Biochemist: The target is the ribonuclease P protein component: MNKLRYTLPRARMIKRRGDFQLVYHKGRSVPGRRMILYVLRDPRVAGKVGFAAGKKLGCAAVRSRTKRLMREAYRLMQHDLRQDVGILLVGRAGLAACKMQDAADELRNLARRAKILAAGRTARAEEQL

The starting binder is a nanobody, numbered sequentially along its chain: EVQLVESGGGVVQPGGSLRLSCAASGFNFEFHAMSWVRQAPGKGPEWVSSIDGDGDTTLYADSVKGRFTISRDNSKNTLYLQMNSLRPEDTALYYCARDIILDLFDGSKYSSQGTLVTVSS

Predicted starting complex, target first:
């Protein structure tokens, strides 16, 4: 039976501004055309994910859709990611105009480059650990 | 605190070349993607190029592909932009930025002077 769940409960989300700032300032950043990925190995944020869209991206509707696309992309691949890191996804201009598949494809590419694809039960994701 | 200091701008003829530098301090330079952003007179900021922390991945705006080359020297905490085949529309104030996002939390603290590039006959 499939035991994997694709929900994203509140306990897995970064909620505090201080935790967002920790990952943003201390984490490694990996740039993408539509989003930027921040990764930090730190117990405060391990296994958690945050989503952000800066005010310069546009109005509230643009920022809200930007975060939604990143959240949906993350939800679908969350089990492919290492659990010992905190992740922050920050949207870039143009993401709100993209399809969810475009966001998902970019997130997977960023995760591979950041070397945070999980080994899984078969060590499938290990490229550069 | 993060400090970014740009240099290398100047006046150049169309078709000419310039190399911009950005000296970085106050953060772990090699951990972060770095970007060049420009702002032409009367226009908003335009992203130009980005490079990841180890230099393996570069990204360019379509308007500068093939003409500009971003690079970095992590031993000197310095970011570079080699600009070739310059055009009048490249005239702008050029800034470097940590990452790509300029004002997510405290972006206003990165108010550097930038370095002016003027391309004219």
């Amino acid at each position: 039976m499939n035991k994997l769940r694709y929900t994203l409960p509140r306990a897995r989300m970064i909620k505090r501004r201080g935790d967002f700032q920790l990952v943003y300032h201390k984490g490694r950043s990996v740039p993408g055309r539509r989003m930027i990925l921040y990764v930090l190995r730190d117990p405060r944020v391990a296994g958690k994910v945050g989503f952000a869209a800066g005010k310069k991206l546009g109005c509230a509707a643009v920022r809200s859709r930007t975060k939604r696309l990143m959240r949906e992309a993350y939800r679908l691949m969350q089990h492919d990611l290492r659990q010992d890191v905190g992740i922050l996804l920050v949207g870039r201009a143009g993401l709100a105009a993209c399809k969810m598949q475009d966001a998902a494809d970019e997130l997977r590419n960023l995760a591979r480059r950041a070397k945070i694809l999980a080994a899984g039960r078969t060590a499938r994701a290990e490229e550069q650990l | 605190e993060v400090q970014l200091v740009e240099s290398g701008g100047g006046v150049v003829q169309p078709g000419g070349s310039l190399r911009l530098s950005c000296a970085a301090s106050g953060f772990n330079f090699e951990f972060h993607a770095m970007s060049w952003v420009r702002q032409a007179p009367g226009k908003g900021p335009e992203w130009v190029s980005s490079i990841d922390g180890d230099g393996d991945t570069t990204l360019y705006a379509d308007s500068v592909k093939g003409r500009f080359t971003i690079s970095r020297d992590n031993s000197k905490n310095t970011l570079y932009l080699q600009m070739n085949s310059l055009r009048p529309e490249d005239t702008a104030l050029y800034y470097c930025a940590r990452d790509i996002i300029l004002d997510l939390f405290d972006g206003s603290k990165y108010s550097s002077q930038g370095t002016l590039v003027t391309v004219s006959s």

Structural biologist: All structures and binding outcomes here are computed predictions, not measurements.

Biochemist: Is D99Q an upgrade for the binder?

Structural biologist: Asp99 hydrogen-bonds to target Ser29 and Tyr38 and rests against that tyrosine. Glutamine is a predicted downgrade. It lies against target Tyr24 instead, and although nearby hydrogen bonds rearrange, they apparently cannot replace the aspartate's.

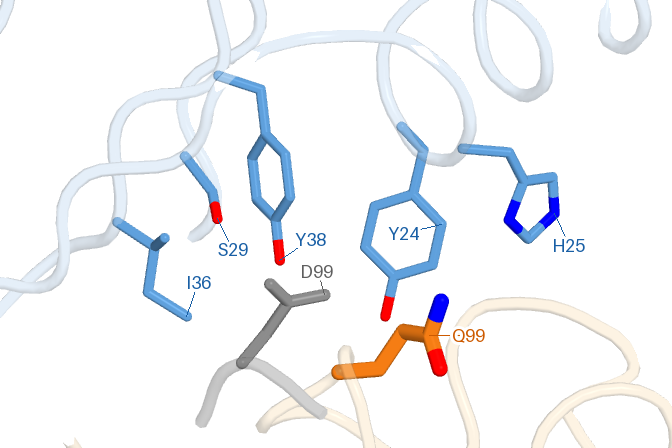
D99Q, with the old side chain gray, the new one orange, and target residues including Tyr24, Ser29 and Tyr38 blue. Each close-up shows one of several predicted models, with close polar atoms joined by dashes; some don't hold up in repeat predictions, and the text doesn't count them.

Biochemist: What about L59S? Worth it?

Structural biologist: Leu59 sits against target Pro31 and Gly32. Probably not; binding is predicted to fall sharply. No reliable pose emerges, but serine is plausibly too small and polar to cover that patch.

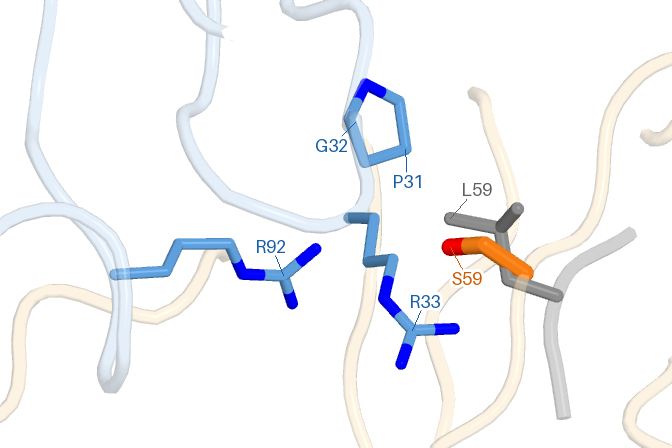
L59S beside target Pro31, Gly32, Arg33 and Arg92.

Biochemist: Which direction does binding move with A33W+I51L?

Structural biologist: Ala33 makes a backbone hydrogen bond to target Ser29 and meets Pro31, which binder Ile51 only grazes. Predicted binding moves steeply downward, with no dependable pose. Tryptophan may crowd the target strand, though the mutations' effects cannot be separated.

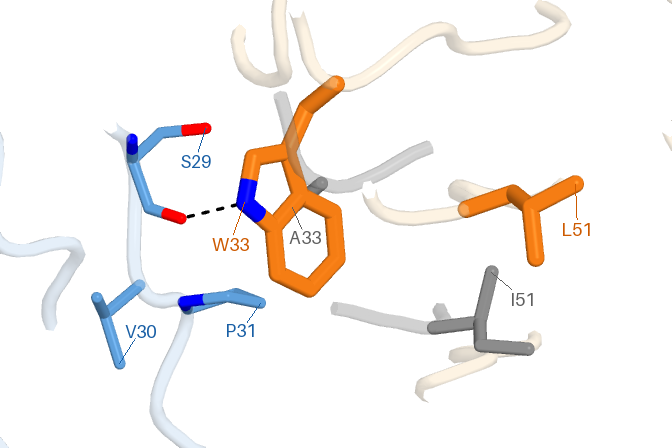
A33W+I51L with target Ser29, Val30 and Pro31.

Biochemist: How does D99W look for binding?

Structural biologist: It replaces the aspartate bonded to target Ser29 and Tyr38, and it looks poor: modelled binding deteriorates. The pose is uncertain, but a bulky indole is unlikely to reproduce a carboxylate's hydrogen bonds.

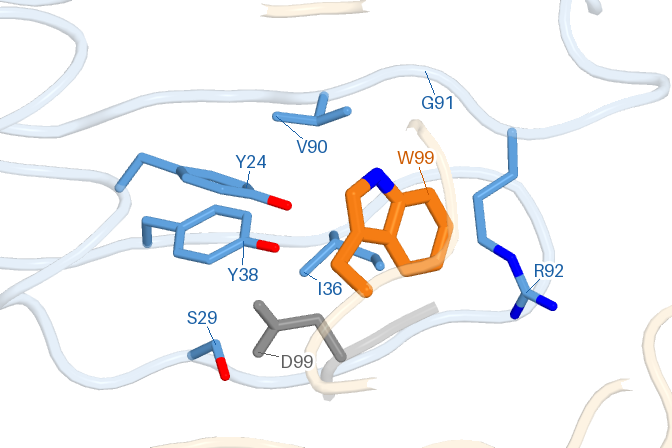
D99W among target residues including Ser29, Tyr38 and Arg92.

Biochemist: Is D99V an upgrade?

Structural biologist: The same bonds to target Ser29 and Tyr38 are at stake. It is a predicted downgrade, without a trustworthy pose. With glutamine, tryptophan and valine all falling short, the site seems to prefer a short, charged hydrogen-bond acceptor.

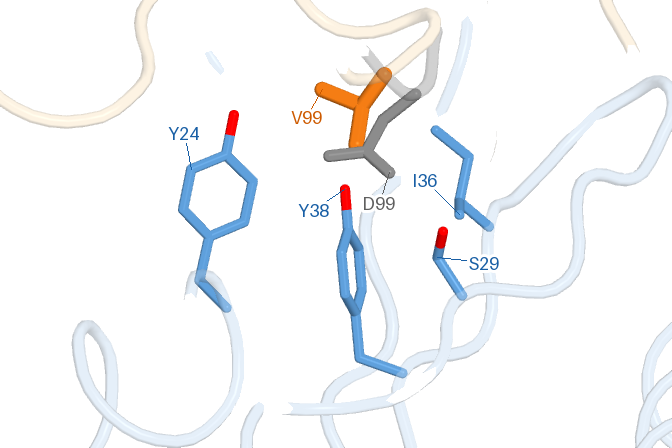
D99V with target Tyr24, Ser29, Ile36 and Tyr38.

Biochemist: Would F31Y+D103E be worth it?

Structural biologist: Phe31 pairs backbone to backbone with target Ser29, and Asp103 leans on target Lys56. Probably not; binding is expected to fall. Tyr31 keeps the backbone bond, Glu103 meets target Gly54, and binder Ile101 gains contact with target Tyr24 and Tyr38. These contacts don't explain the decline.

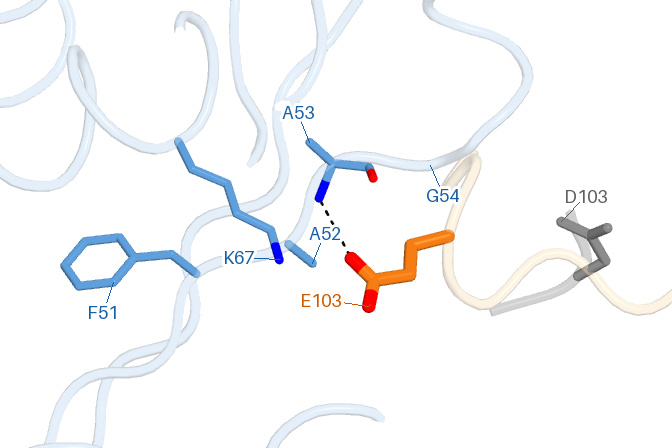
D103E near target Ala52, Ala53 and Gly54, with the old binder laid onto the new pose.

Biochemist: Which way does binding go with I100G+D103E?

Structural biologist: Ile100 lies against target Ile36 and Arg92, and Asp103 against target Lys56. Predicted binding goes upward, making this design the baseline. Gly100 only brushes target Arg92 and Glu103 only brushes target Gly54, but binder Ser50 gains a hydrogen bond to that arginine. Removing bulk may let it settle, although neither mutation can take sole credit.

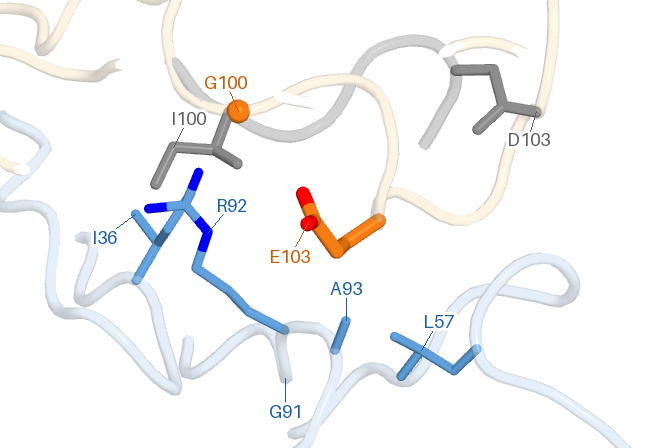
I100G+D103E near target Ile36 and Arg92, with the old binder laid onto the new pose.

Biochemist: How does G100Q look on that baseline?

Structural biologist: Gly100 hardly touches target Arg92. Glutamine looks poor, with weaker computed binding, even though it hydrogen-bonds to that arginine and rests against it. The added contacts don't account for this; perhaps glycine's flexibility or small size matters more.

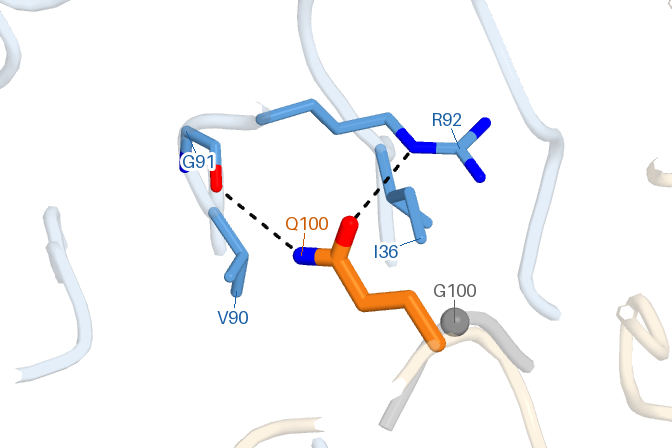
G100Q with target Ile36, Val90, Gly91 and Arg92.

Biochemist: Is L59F+G100Y an upgrade?

Structural biologist: Leu59 covers target Pro31 and Gly32, while Gly100 skims target Arg92. The prediction is a large downgrade, with no credible pose. Either aromatic ring could be too bulky for its site.

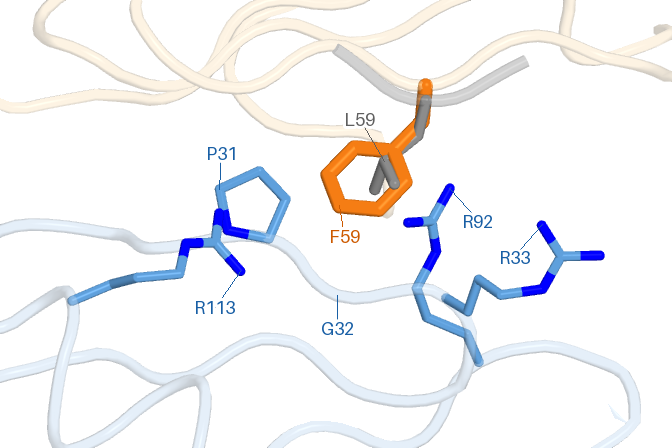
L59F with target residues including Pro31, Gly32 and Arg33.

Biochemist: And H32K, is that worth making?

Structural biologist: His32 makes only glancing contact with target Tyr24, His25, Gly27 and Ser29. Probably, yes: a gain in binding is predicted, and H32K joins the baseline. Lys32 hydrogen-bonds to the backbone of target Tyr24, His25 and Gly27. Its flexible, positively charged side chain likely suits the carbonyls exposed where that helix ends.

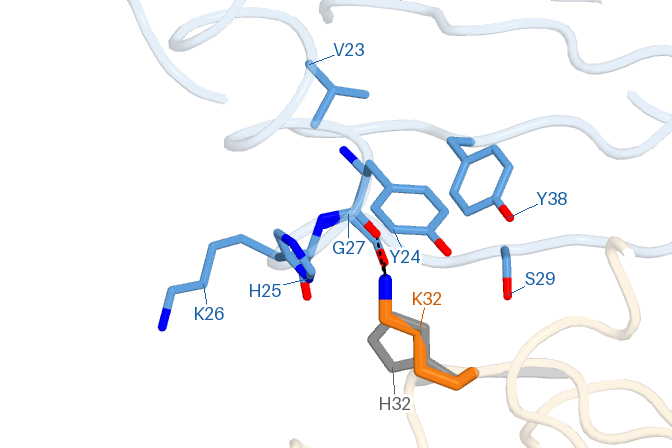
H32K with target residues including Tyr24, His25 and Gly27.

Biochemist: Which direction does binding move with S50Y?

Structural biologist: Ser50 touches target Pro31 and hydrogen-bonds to target Arg92. Modelled binding moves far downward. Tyr50 still meets Pro31 but bonds to target Arg113 instead. Binder Asp52 and Leu59 lose Pro31, and binder Thr57 loses its bond to Arg113, suggesting that the ring displaces its neighbours.

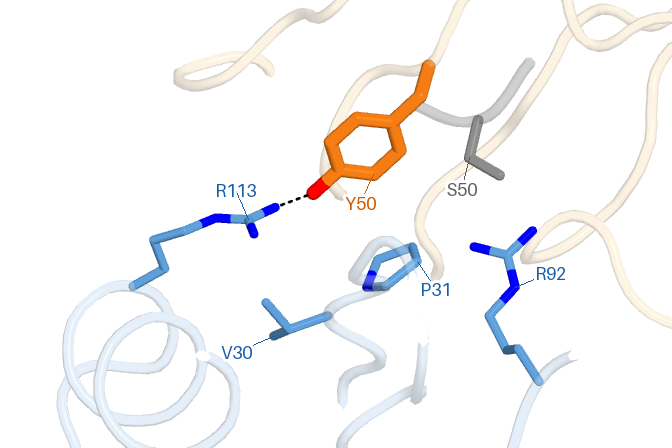
S50Y with target Val30, Pro31, Arg92 and Arg113.

Biochemist: How does L59D+D106N look?

Structural biologist: Leu59 rests on target Pro31 and Gly32, and Asp106 just reaches target Tyr24. Very poor: predicted binding deteriorates greatly. Asp59 has no stable contact, and Asn106 merely grazes target Lys56. Binder Asp52 also loses target Pro31, and binder Thr57 its bond to target Arg113. Losing the hydrophobic leucine is a plausible cause, given L59S, but D106N may contribute.

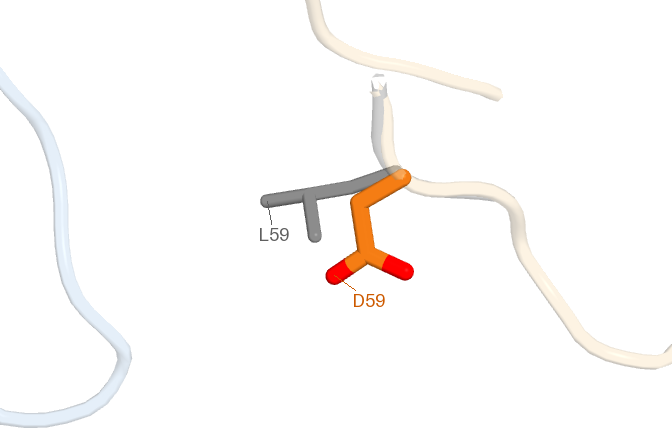
L59D, with the old binder laid onto the new pose and no target residue close enough to draw.

Biochemist: Is A33D+I51L an upgrade?

Structural biologist: Ala33 nestles against target Ser29 and Pro31, its backbone bonded to the serine, while Ile51 skims the proline. This is a severe predicted downgrade, leaving no reliable pose. Aspartate may fit badly in so snug a site, but both designs that replace Ala33 also carry I51L, so the cause stays open.

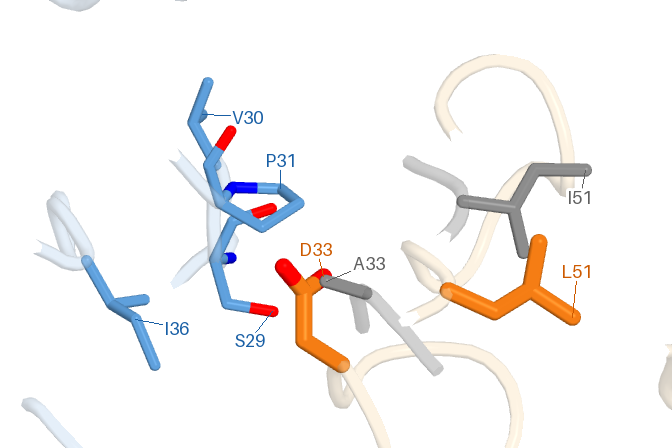
A33D+I51L with target Ser29, Val30, Pro31 and Ile36.

Biochemist: Is I51V alone worth it?

Structural biologist: Ile51 has only that faint contact with target Pro31. Not for binding; essentially no change is expected, so the baseline keeps isoleucine. Valine grazes the same proline, and its similar branched shape probably serves equally well.

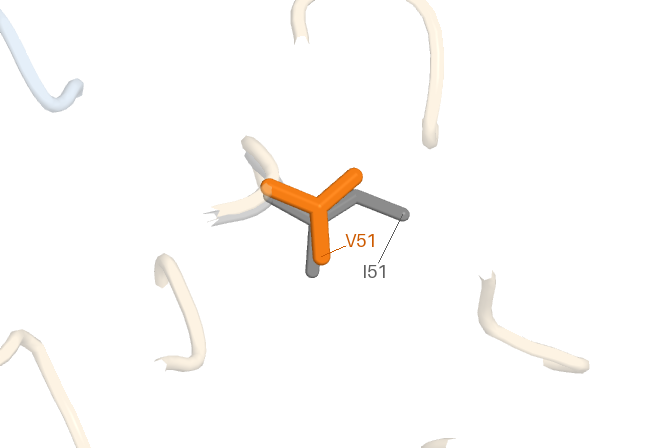
I51V, with no target residue near enough to draw.

Biochemist: Where does binding go with I51W?

Structural biologist: Again the isoleucine scarcely meets target Pro31. Predicted binding goes sharply downward. Trp51 has no lasting target contact, and binder Thr57 loses its bond to target Arg113, although binder Asp54 and Phe105 gain contacts with target Arg28 and Tyr24, respectively. This position usually faces a nanobody's core, so tryptophan may distort the adjoining loop.

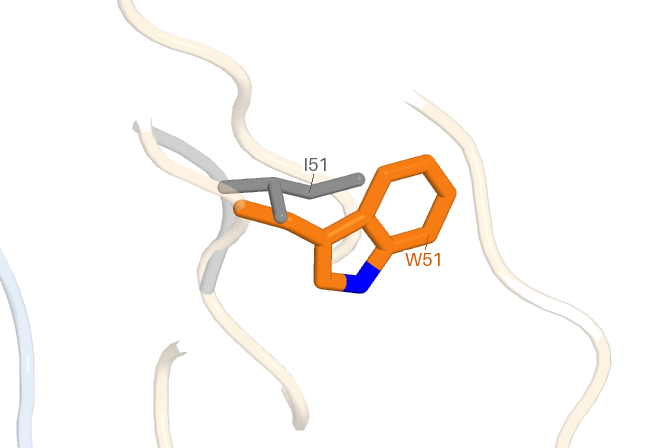
I51W, with no target residue within drawing range.

Biochemist: How does I101G look for binding?

Structural biologist: Ile101 presses against target Ile36 and Val90. Promising: computed binding improves, and the baseline takes the mutation. Gly101 makes no consistent contact, but binder Glu103 now covers those same residues, and binder Ala33 gains a backbone-to-backbone bond with target Ser29. Glycine probably lets the loop settle into a better fit.

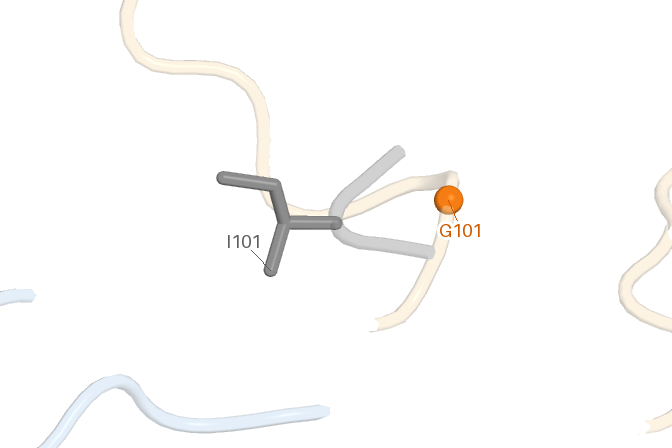
I101G, with the old binder laid onto the new pose and no target residue close enough to show.

Biochemist: Which design is best overall?

Structural biologist: The one carrying H32K+I100G+I101G+D103E: EVQLVESGGGVVQPGGSLRLSCAASGFNFEFKAMSWVRQAPGKGPEWVSSIDGDGDTTLYADSVKGRFTISRDNSKNTLYLQMNSLRPEDTALYYCARDGGLELFDGSKYSSQGTLVTVSS

It is predicted to bind far better than the start, and its interface is modelled with confidence.

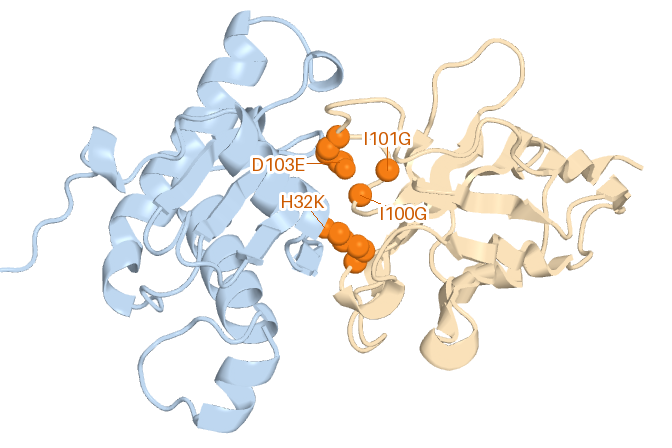
The whole final complex, with the target pale blue, the binder pale orange and side chains that differ from the start as orange spheres.

Biochemist: So what does this target want from a binder?

Structural biologist: The predictions favor backbone pairing from binder positions 31 and 33 to target Ser29, supported by Asp99 bonding to target Ser29 and Tyr38, and by Lys32 reaching the target backbone at Tyr24, His25 and Gly27. Around target Pro31, they favor a small Ser50 and a hydrophobic Leu59, probably with a small Ala33, and isoleucine or valine at 51.

They also favor glycines at binder positions 100 and 101. In the best design, acidic side chains meet the target's arginines: binder Asp52, Asp54 and Glu103 form salt bridges with Arg113, Arg28 and Arg92, respectively, though none is tested alone.

The predictions argue against replacing Asp99, making position 59 polar, restoring a long side chain at 100, or putting large aromatics at 50 or 51. An extra contact can come at the expense of the surrounding fit.